The target is 6-carboxy-5,6,7,8-tetrahydropterin synthase from Candidatus Hadarchaeia: MLIEFTKGLGFSASHFIIGHKKCEHLHGHNWRVGVTVEGEPDERGLVVDFFDLESFLKSLCDSYDHRLLLPENNSSLKRLLEGESTRISVHGREFEFPSEDVVWLPVVNTTVEEFARVIADEMLRNLLPYPNVRRITVWVEESPGQSATEKRQVKA

The starting design is an 85-residue minibinder: GSYEEYKREQLEEARKILDKVLKDFPGLFTKAEMRLYDDRVAFVFLRSEGKDGKIYYYAFILDLDDKKAIKKLRRFFSRIRRRLQ

Backbone model:
């Protein structure tokens, strides 16, 4: 049984793509997120309650919403100082942001592919307590027609 | 008072703050922008070139639904202003 929860959830966030001449300038998108869950219905006839899926996705989207997303694992990014401001250096350019605006992601670059991977990892963690869930697919859209999809197996 | 009028007033105040920083440091900033990318959020962005040849970026995410947003913006630029004086 395959169920799908899409559309209506997302986040507005800023980023830049390190090593891409045009996209290295700070900019933002209205990202959209969806999830598909494959599993067997339980004794109530549910694979997963849509309220639970919505709650998990919304909580994650809210944590990125109105934030600057920075790639924690990028080798060209140097963390200079963190306090009330976060200061970083990338390819001879220095950036300063209020620390409360920053969310560090465990990614090498803040691409739609890496967002799909991070969100899939978090959704997998949230869905581990559901023994009837076998596979999840996360979909992330940067702009219409530009998206990435990531799959995870809960139990092989 | 509508929500649209409130947002406009917040954006106007943020622009005044940005313009004052530019006026107080003539020739220092090579780029200054404020971009609205949804109905609730604007980027406030400055770029300068230091005498060391380095490029410096300062960015603030202006949340139009945050009643303290303008105060936070002033505080952020106060920190920057002190460093530049």
């Amino acid at each position: 049984m395959l169920i799908e929860f899409t559309k209506g959830l997302g986040f507005s966030a800023s980023h830049f793509i390190i090593g891409h001449k045009k996209c290295e300038h700070l900019h933002g998108h209205n990202w959209r997120v969806g999830v598909t869950v494959e599993g067997e219905p339980d004794e109530r006839g549910l694979v997963v309650d849509f309220f639970d899926l919505e709650s998990f996705l919304k909580s994650l989207c809210d944590s990125y919403d109105h934030r600057l997303l920075l790639p924690e694992n990028n080798s060209s990014l140097k963390r200079l100082l963190e306090g009330e401001s976060t200061r970083i250096s990338v390819h001879g350019r220095e950036f300063e942001f209020p620390s409360e605006d920053v969310v560090w992601l465990p990614v090498v670059n803040t691409t739609v592919e890496e967002f799909a991977r991070v969100i899939a990892d978090e959704m997998l963690r949230n869905l581990l307590p559901y023994p009837n869930v076998r596979r999840i697919t996360v979909w992330v859209e940067e702009s219409p027609g530009q998206s990435a999809t990531e799959k995870r197996q809960v139990k092989a | 008072g509508s929500y649209e009028e409130y947002k406009r007033e917040q954006l106007e105040e943020a622009r005044k703050i940005l313009d004052k920083v530019l006026k107080d440091f003539p020739g220092l900033f090579t780029k200054a922008e404020m971009r609205l990318y949804d109905d609730r959020v604007a980027f406030v962005f400055l770029r300068s070139e230091g005498k060391d040849g380095k490029i410096y970026y300062y960015a603030f995410i202006l949340d139009l639904d945050d009643k303290k947003a303008i105060k936070k913006l002033r505080r952020f630029f106060s920190r920057i202003r002190r460093r530049l004086q």

The site has two sides. On one, the binder's third strand pairs with the backbone of target Glu94 and Glu96, while its second helix brings positive charges to target Glu84, Glu96 and Glu100. On the other, the binder's first two strands meet the target around Ser12, Asn30 and His66. All structures and binding outcomes described here come from computation, and none has been measured. Each step edits the incumbent, the best binder so far, and is judged against it.

Step 1 changes isoleucine 55 to tyrosine and arginine 83 to histidine. The predicted effect is strongly negative. In the incumbent, Ile55 pairs its backbone with target Glu94, and Arg83 forms a salt bridge with target Glu96. The variant cannot be placed reliably on the target. A mostly neutral histidine would plausibly lose the bridge, but either edit could be responsible.

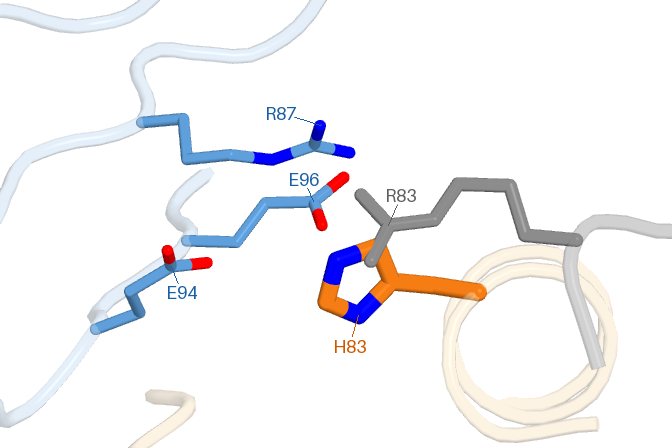
Arginine 83 to histidine is shown near target Arg87, Glu94 and Glu96, with the old side chain gray, the new one orange and target residues blue. The close-ups each come from a single predicted structure, whose polar contacts are dashed; only those that persist from model to model count as bonds in the text.

Step 2, arginine 35 to glutamate, is expected to enhance affinity. The arginine, on the first strand, only grazes target Leu26, and the glutamate finds no lasting partner, so the contacts do not explain the gain. Glu35 joins the incumbent.

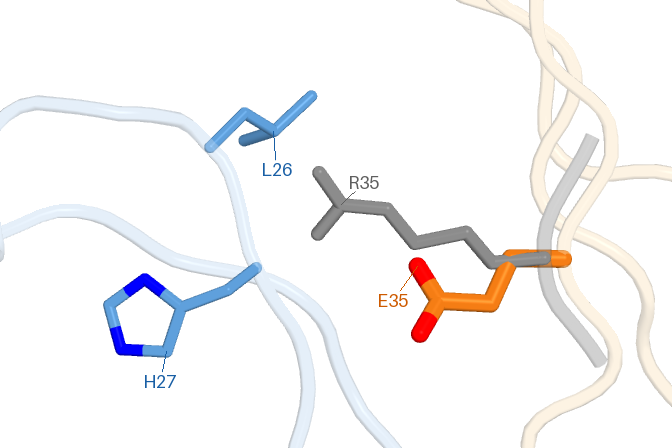
Arginine 35 to glutamate is shown beside target Leu26 and His27.

Step 3 combines tyrosine 37 to leucine with phenylalanine 60 to tryptophan. The result is expected to be a much stronger binder, and both edits are kept. Binder Leu37 gives up the tyrosine's hydrogen bond to the backbone of target Gly28, but still rests against that residue and keeps its own backbone bond to target Asn30. Binder Glu35 now bonds to that glycine instead. Binder Trp60 lies on target Pro98, as the phenylalanine does. The smaller leucine may let the first strand settle better, though this step cannot divide the credit.

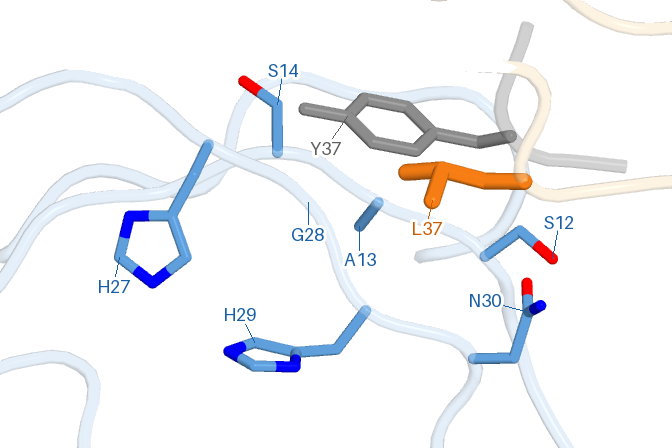
Tyrosine 37 to leucine is shown among target Ser12, Ala13, Gly28, His29 and Asn30.

Step 4 takes aspartate 38 to arginine and phenylalanine 43 to glutamine. Together they are expected to reduce affinity sharply. The incumbent's Asp38 hydrogen-bonds to target His66, and its Phe43 covers target Ala13 and Ser14. No dependable complex emerges for the variant, and the charge reversal cannot be separated from the loss of the ring.

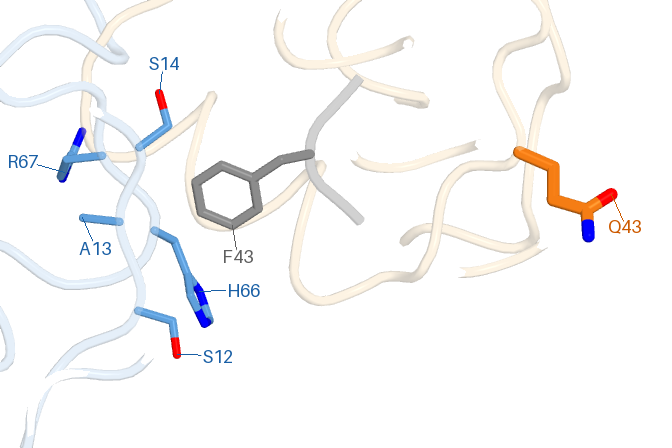
Phenylalanine 43 to glutamine is overlaid on the incumbent's pose near target Ala13, Ser14 and His66.

In step 5, isoleucine 61 to glutamine, the predicted effect is strongly negative. From the third strand, the isoleucine nestles against target His66, Arg67, Leu68 and Asp101. Glutamine loses the leucine and aspartate contacts, and binder Phe76 comes away from target Glu96 and Phe97. This spot appears to suit a branched hydrocarbon better than a flexible amide, which is costly to take out of water.

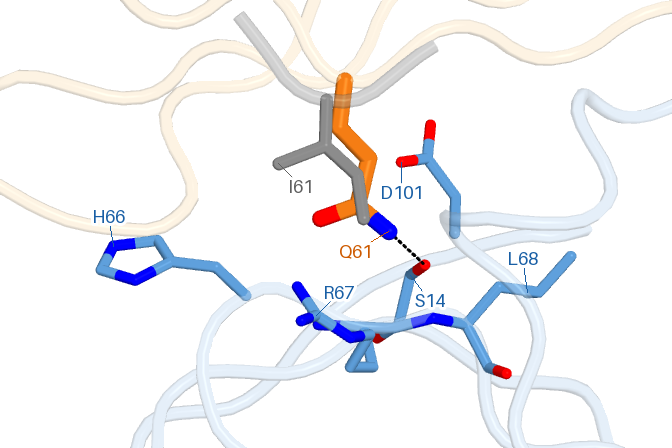
Isoleucine 61 to glutamine is shown with target His66, Arg67, Leu68 and Asp101.

Step 6 changes arginine 83 to alanine, and a much weaker binder is expected. The arginine bridges to target Glu96 and lies along target Arg87, whereas alanine hardly reaches the latter. Binder Phe76 again leaves target Glu96 and Phe97. The salt bridge and packing seem to outweigh any repulsion between the arginines, a reading that also fits step 1.

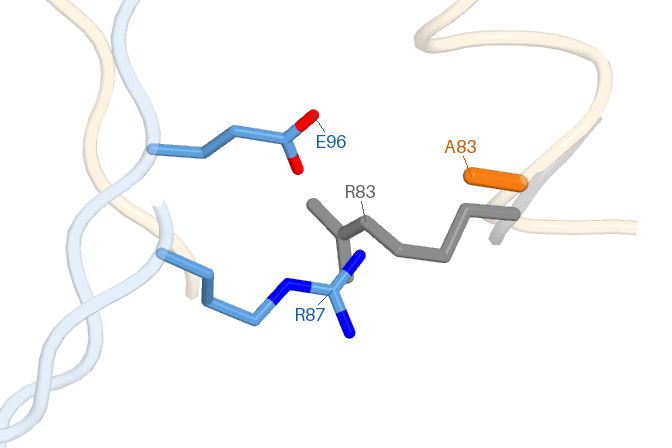
Arginine 83 to alanine is shown with target Arg87 and Glu96.

Step 7, aspartate 38 to threonine, is expected to reduce affinity greatly. The aspartate sits near the like charge of target Asp65, but it also hydrogen-bonds to target His66. With threonine, the binder's placement becomes uncertain, which suggests that the carboxylate's bond is worth more than relief from the repulsion.

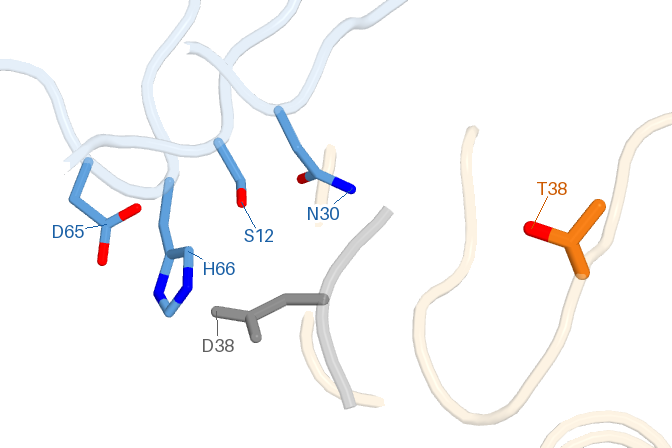
Aspartate 38 to threonine is overlaid on the incumbent's pose near target Ser12, Asp65 and His66.

Step 8 pairs tyrosine 56 to histidine with alanine 59 to isoleucine. The predicted effect is large and negative. Binder His56 replaces packing against target Glu94 with a hydrogen bond. Binder Ile59 keeps the alanine's contact with target Phe97, trades target Leu68 for Leu26, and pairs its backbone with target Glu96. Meanwhile binder Phe45 loses target Leu26, and binder Glu35 loses target Gly28. Crowding by the isoleucine is plausible, but neither edit is isolated.

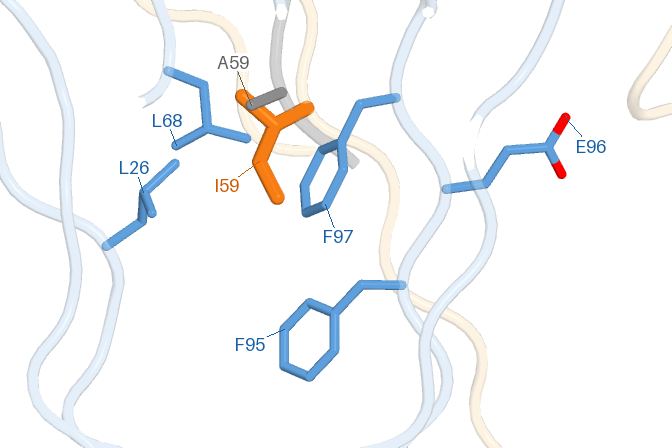
Alanine 59 to isoleucine is shown among target Leu26, Leu68 and Phe97.

Step 9 changes tyrosine 57 to arginine and arginine 79 to asparagine. This variant is expected to be a weaker binder. Its Arg57 preserves the tyrosine's packing and strand pairing but puts a positive charge beside target Arg93. Its shorter Asn79 loses a salt bridge to target Glu84 and a hydrogen bond to target Ser85. Either change could account for the decline.

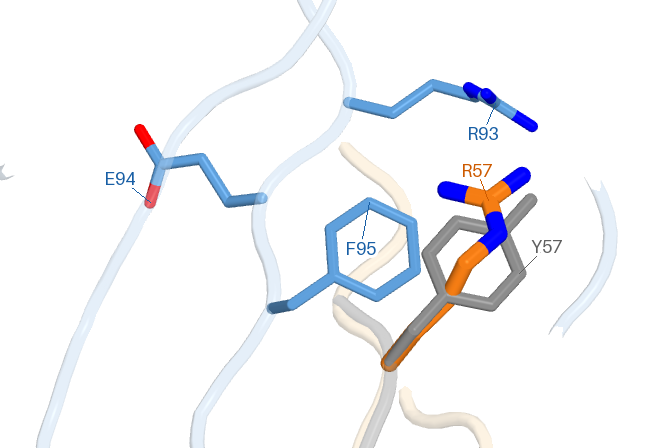
Tyrosine 57 to arginine is shown with target Arg93, Glu94 and Phe95.

Step 10 makes the edits aspartate 38 to isoleucine and arginine 79 to valine, with a strongly negative predicted effect. Neither hydrocarbon can reproduce the polar bonds that the old residues make to target His66, Glu84 and Ser85. That is a likely cause, although there is no trustworthy structure in which to check it.

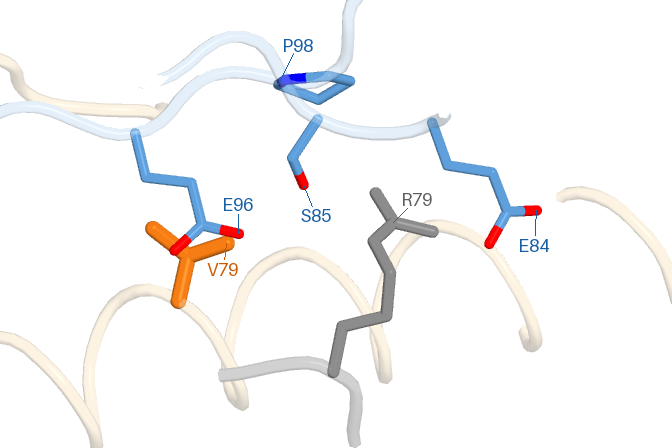
Arginine 79 to valine is overlaid on the incumbent's pose near target Glu84 and Ser85.

Step 11 takes aspartate 38 to alanine and is expected to give a far weaker binder. Alanine's side chain cannot hydrogen-bond to target His66, and again no clear binding arrangement appears. Since so small a residue fares like threonine, loss of the carboxylate is a better explanation than crowding.

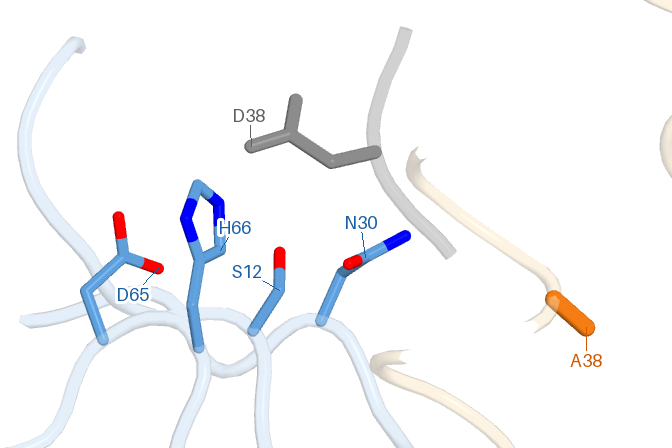
Aspartate 38 to alanine is overlaid on the incumbent's pose near target Asn30, Asp65 and His66.

For step 12, glutamate 35 to glutamine, the predicted effect is positive. The amide retains the hydrogen bond to the backbone of target Gly28 and now packs there too, while binder Leu37 gains contact with target His29. A neutral group may lie against the backbone more easily than a strongly hydrated carboxylate. Gln35 is carried forward.

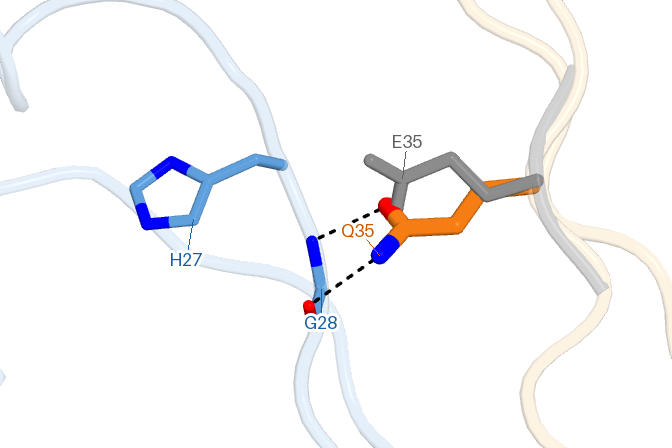
Glutamate 35 to glutamine is shown beside target His27 and Gly28.

Step 13, phenylalanine 43 to threonine, is expected to reduce affinity. Threonine still touches target Ser14 and adds a hydrogen bond to it, but lacks the ring's contact with target Ala13. Binder Leu37 shifts from target His29 to Ala13, and binder Phe45 loses target Ser14. In this setting, the gains apparently do not repay the lost packing.

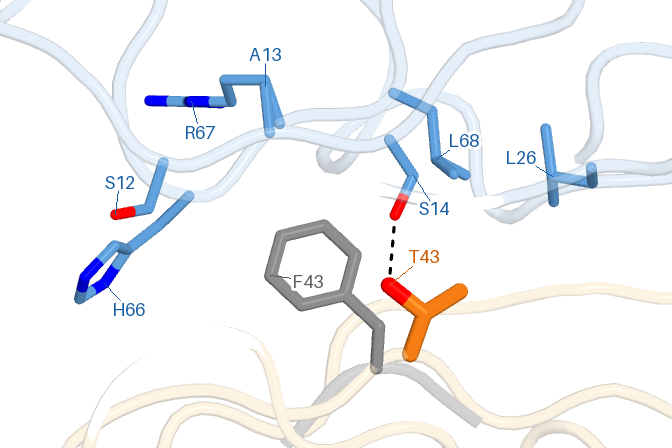
Phenylalanine 43 to threonine is shown near target Ala13, Ser14 and Leu68.

Step 14 changes tyrosine 56 to arginine, and the predicted effect is negative. Packing against target Glu94 gives way to a salt bridge with it. Elsewhere, binder Asp38 switches its hydrogen bond from target His66 to Ser12, and binder Arg79 packs less against target Glu84. A salt bridge must compete with water, and here it may be worth less than the ring.

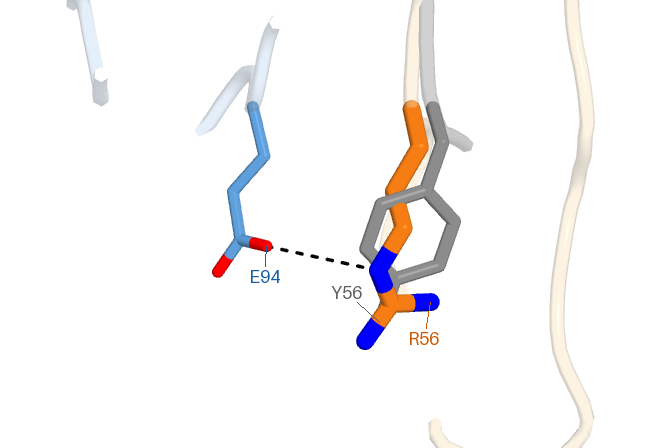
Tyrosine 56 to arginine is shown with target Glu94.

With step 15, leucine 37 to phenylalanine, a much weaker binder is expected. The ring touches target Ser12 and Gly28, but the contact with target His29 and the backbone bond to target Asn30 disappear. Binder Gln35 also loses its hold on target Gly28. The bulkier side chain probably unseats the first strand, which is consistent with the gain when leucine replaces tyrosine in step 3.

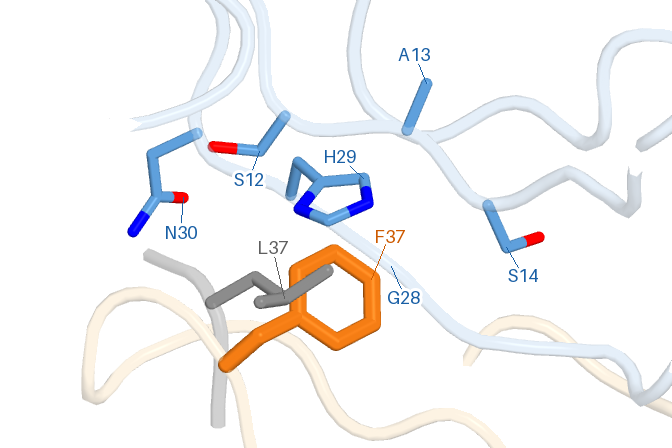
Leucine 37 to phenylalanine is shown among target Ser12, Gly28, His29 and Asn30.

Step 16 applies tyrosine 57 to arginine alone. It is expected to reduce affinity substantially. Packing against target Arg93 and Phe95 survives, as does the strand pairing, but the new charge sits close to target Arg93, and binder Asp38 loses its bond to target His66. Repulsion is a reasonable inference. The contacts leave unclear why step 9, which includes this edit, suffers less.

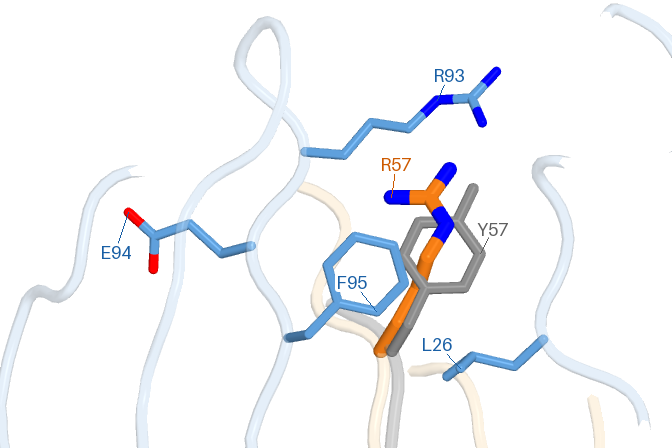
Tyrosine 57 to arginine is shown near target Leu26, Arg93 and Phe95.

Step 17 combines phenylalanine 43 to threonine with tryptophan 60 to phenylalanine. The predicted effect is positive, and both are kept. Binder Thr43 again hydrogen-bonds to target Ser14, and binder Phe60 takes over the contact with target Pro98. Binder Leu37 moves from target His29 onto Ser12 and Ala13, binder Asp38 adds packing against target His66, and binder Phe45 leaves target Ser14 and His27. This variant differs from that of step 13 only at position 60, so phenylalanine is favored there when Thr43 is present. The shared proline contact does not reveal why.

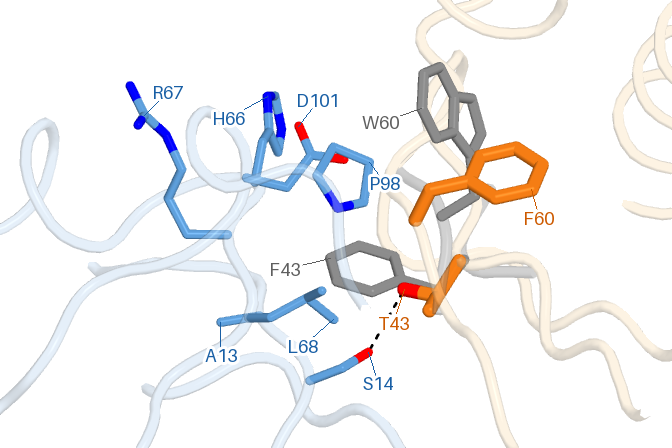
Phenylalanine 43 to threonine and tryptophan 60 to phenylalanine are shown with target Ala13, Ser14, His66 and Pro98.

The design from step 17 is the best of the series: GSYEEYKREQLEEARKILDKVLKDFPGLFTKAEMQLLDDRVATVFLRSEGKDGKIYYYAFILDLDDKKAIKKLRRFFSRIRRRLQ

It differs from the start by arginine 35 to glutamine, tyrosine 37 to leucine and phenylalanine 43 to threonine. It is expected to be a much stronger binder, and its interface is modelled with confidence.

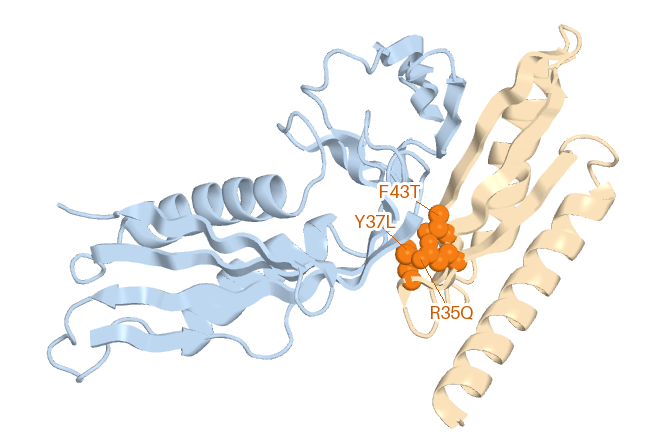
The whole final complex is shown with the target pale blue, the binder pale orange and the side chains that differ from the start as orange spheres.

Against this target, the predictions favor a binder strand paired with target Glu94 and Glu96 and lined with uncharged packing residues: Tyr56, Tyr57, Ile61 and, less certainly, a small Ala59. On the neighboring helix, they favor a long, positive Arg83 reaching target Glu96, and probably Arg79 reaching target Glu84, though position 79 is never edited alone.

Across the site, they favor a neutral Gln35 bonded to the backbone of target Gly28, a compact Leu37, and an Asp38 able to hydrogen-bond to target His66. Binder Thr43 comes out ahead with Phe60 but behind with Trp60, so those positions are best judged together. The binder changes they advise against are replacing Asp38, a ring at 37, arginine at 56 or 57, a polar amide at 61, and shortening Arg83.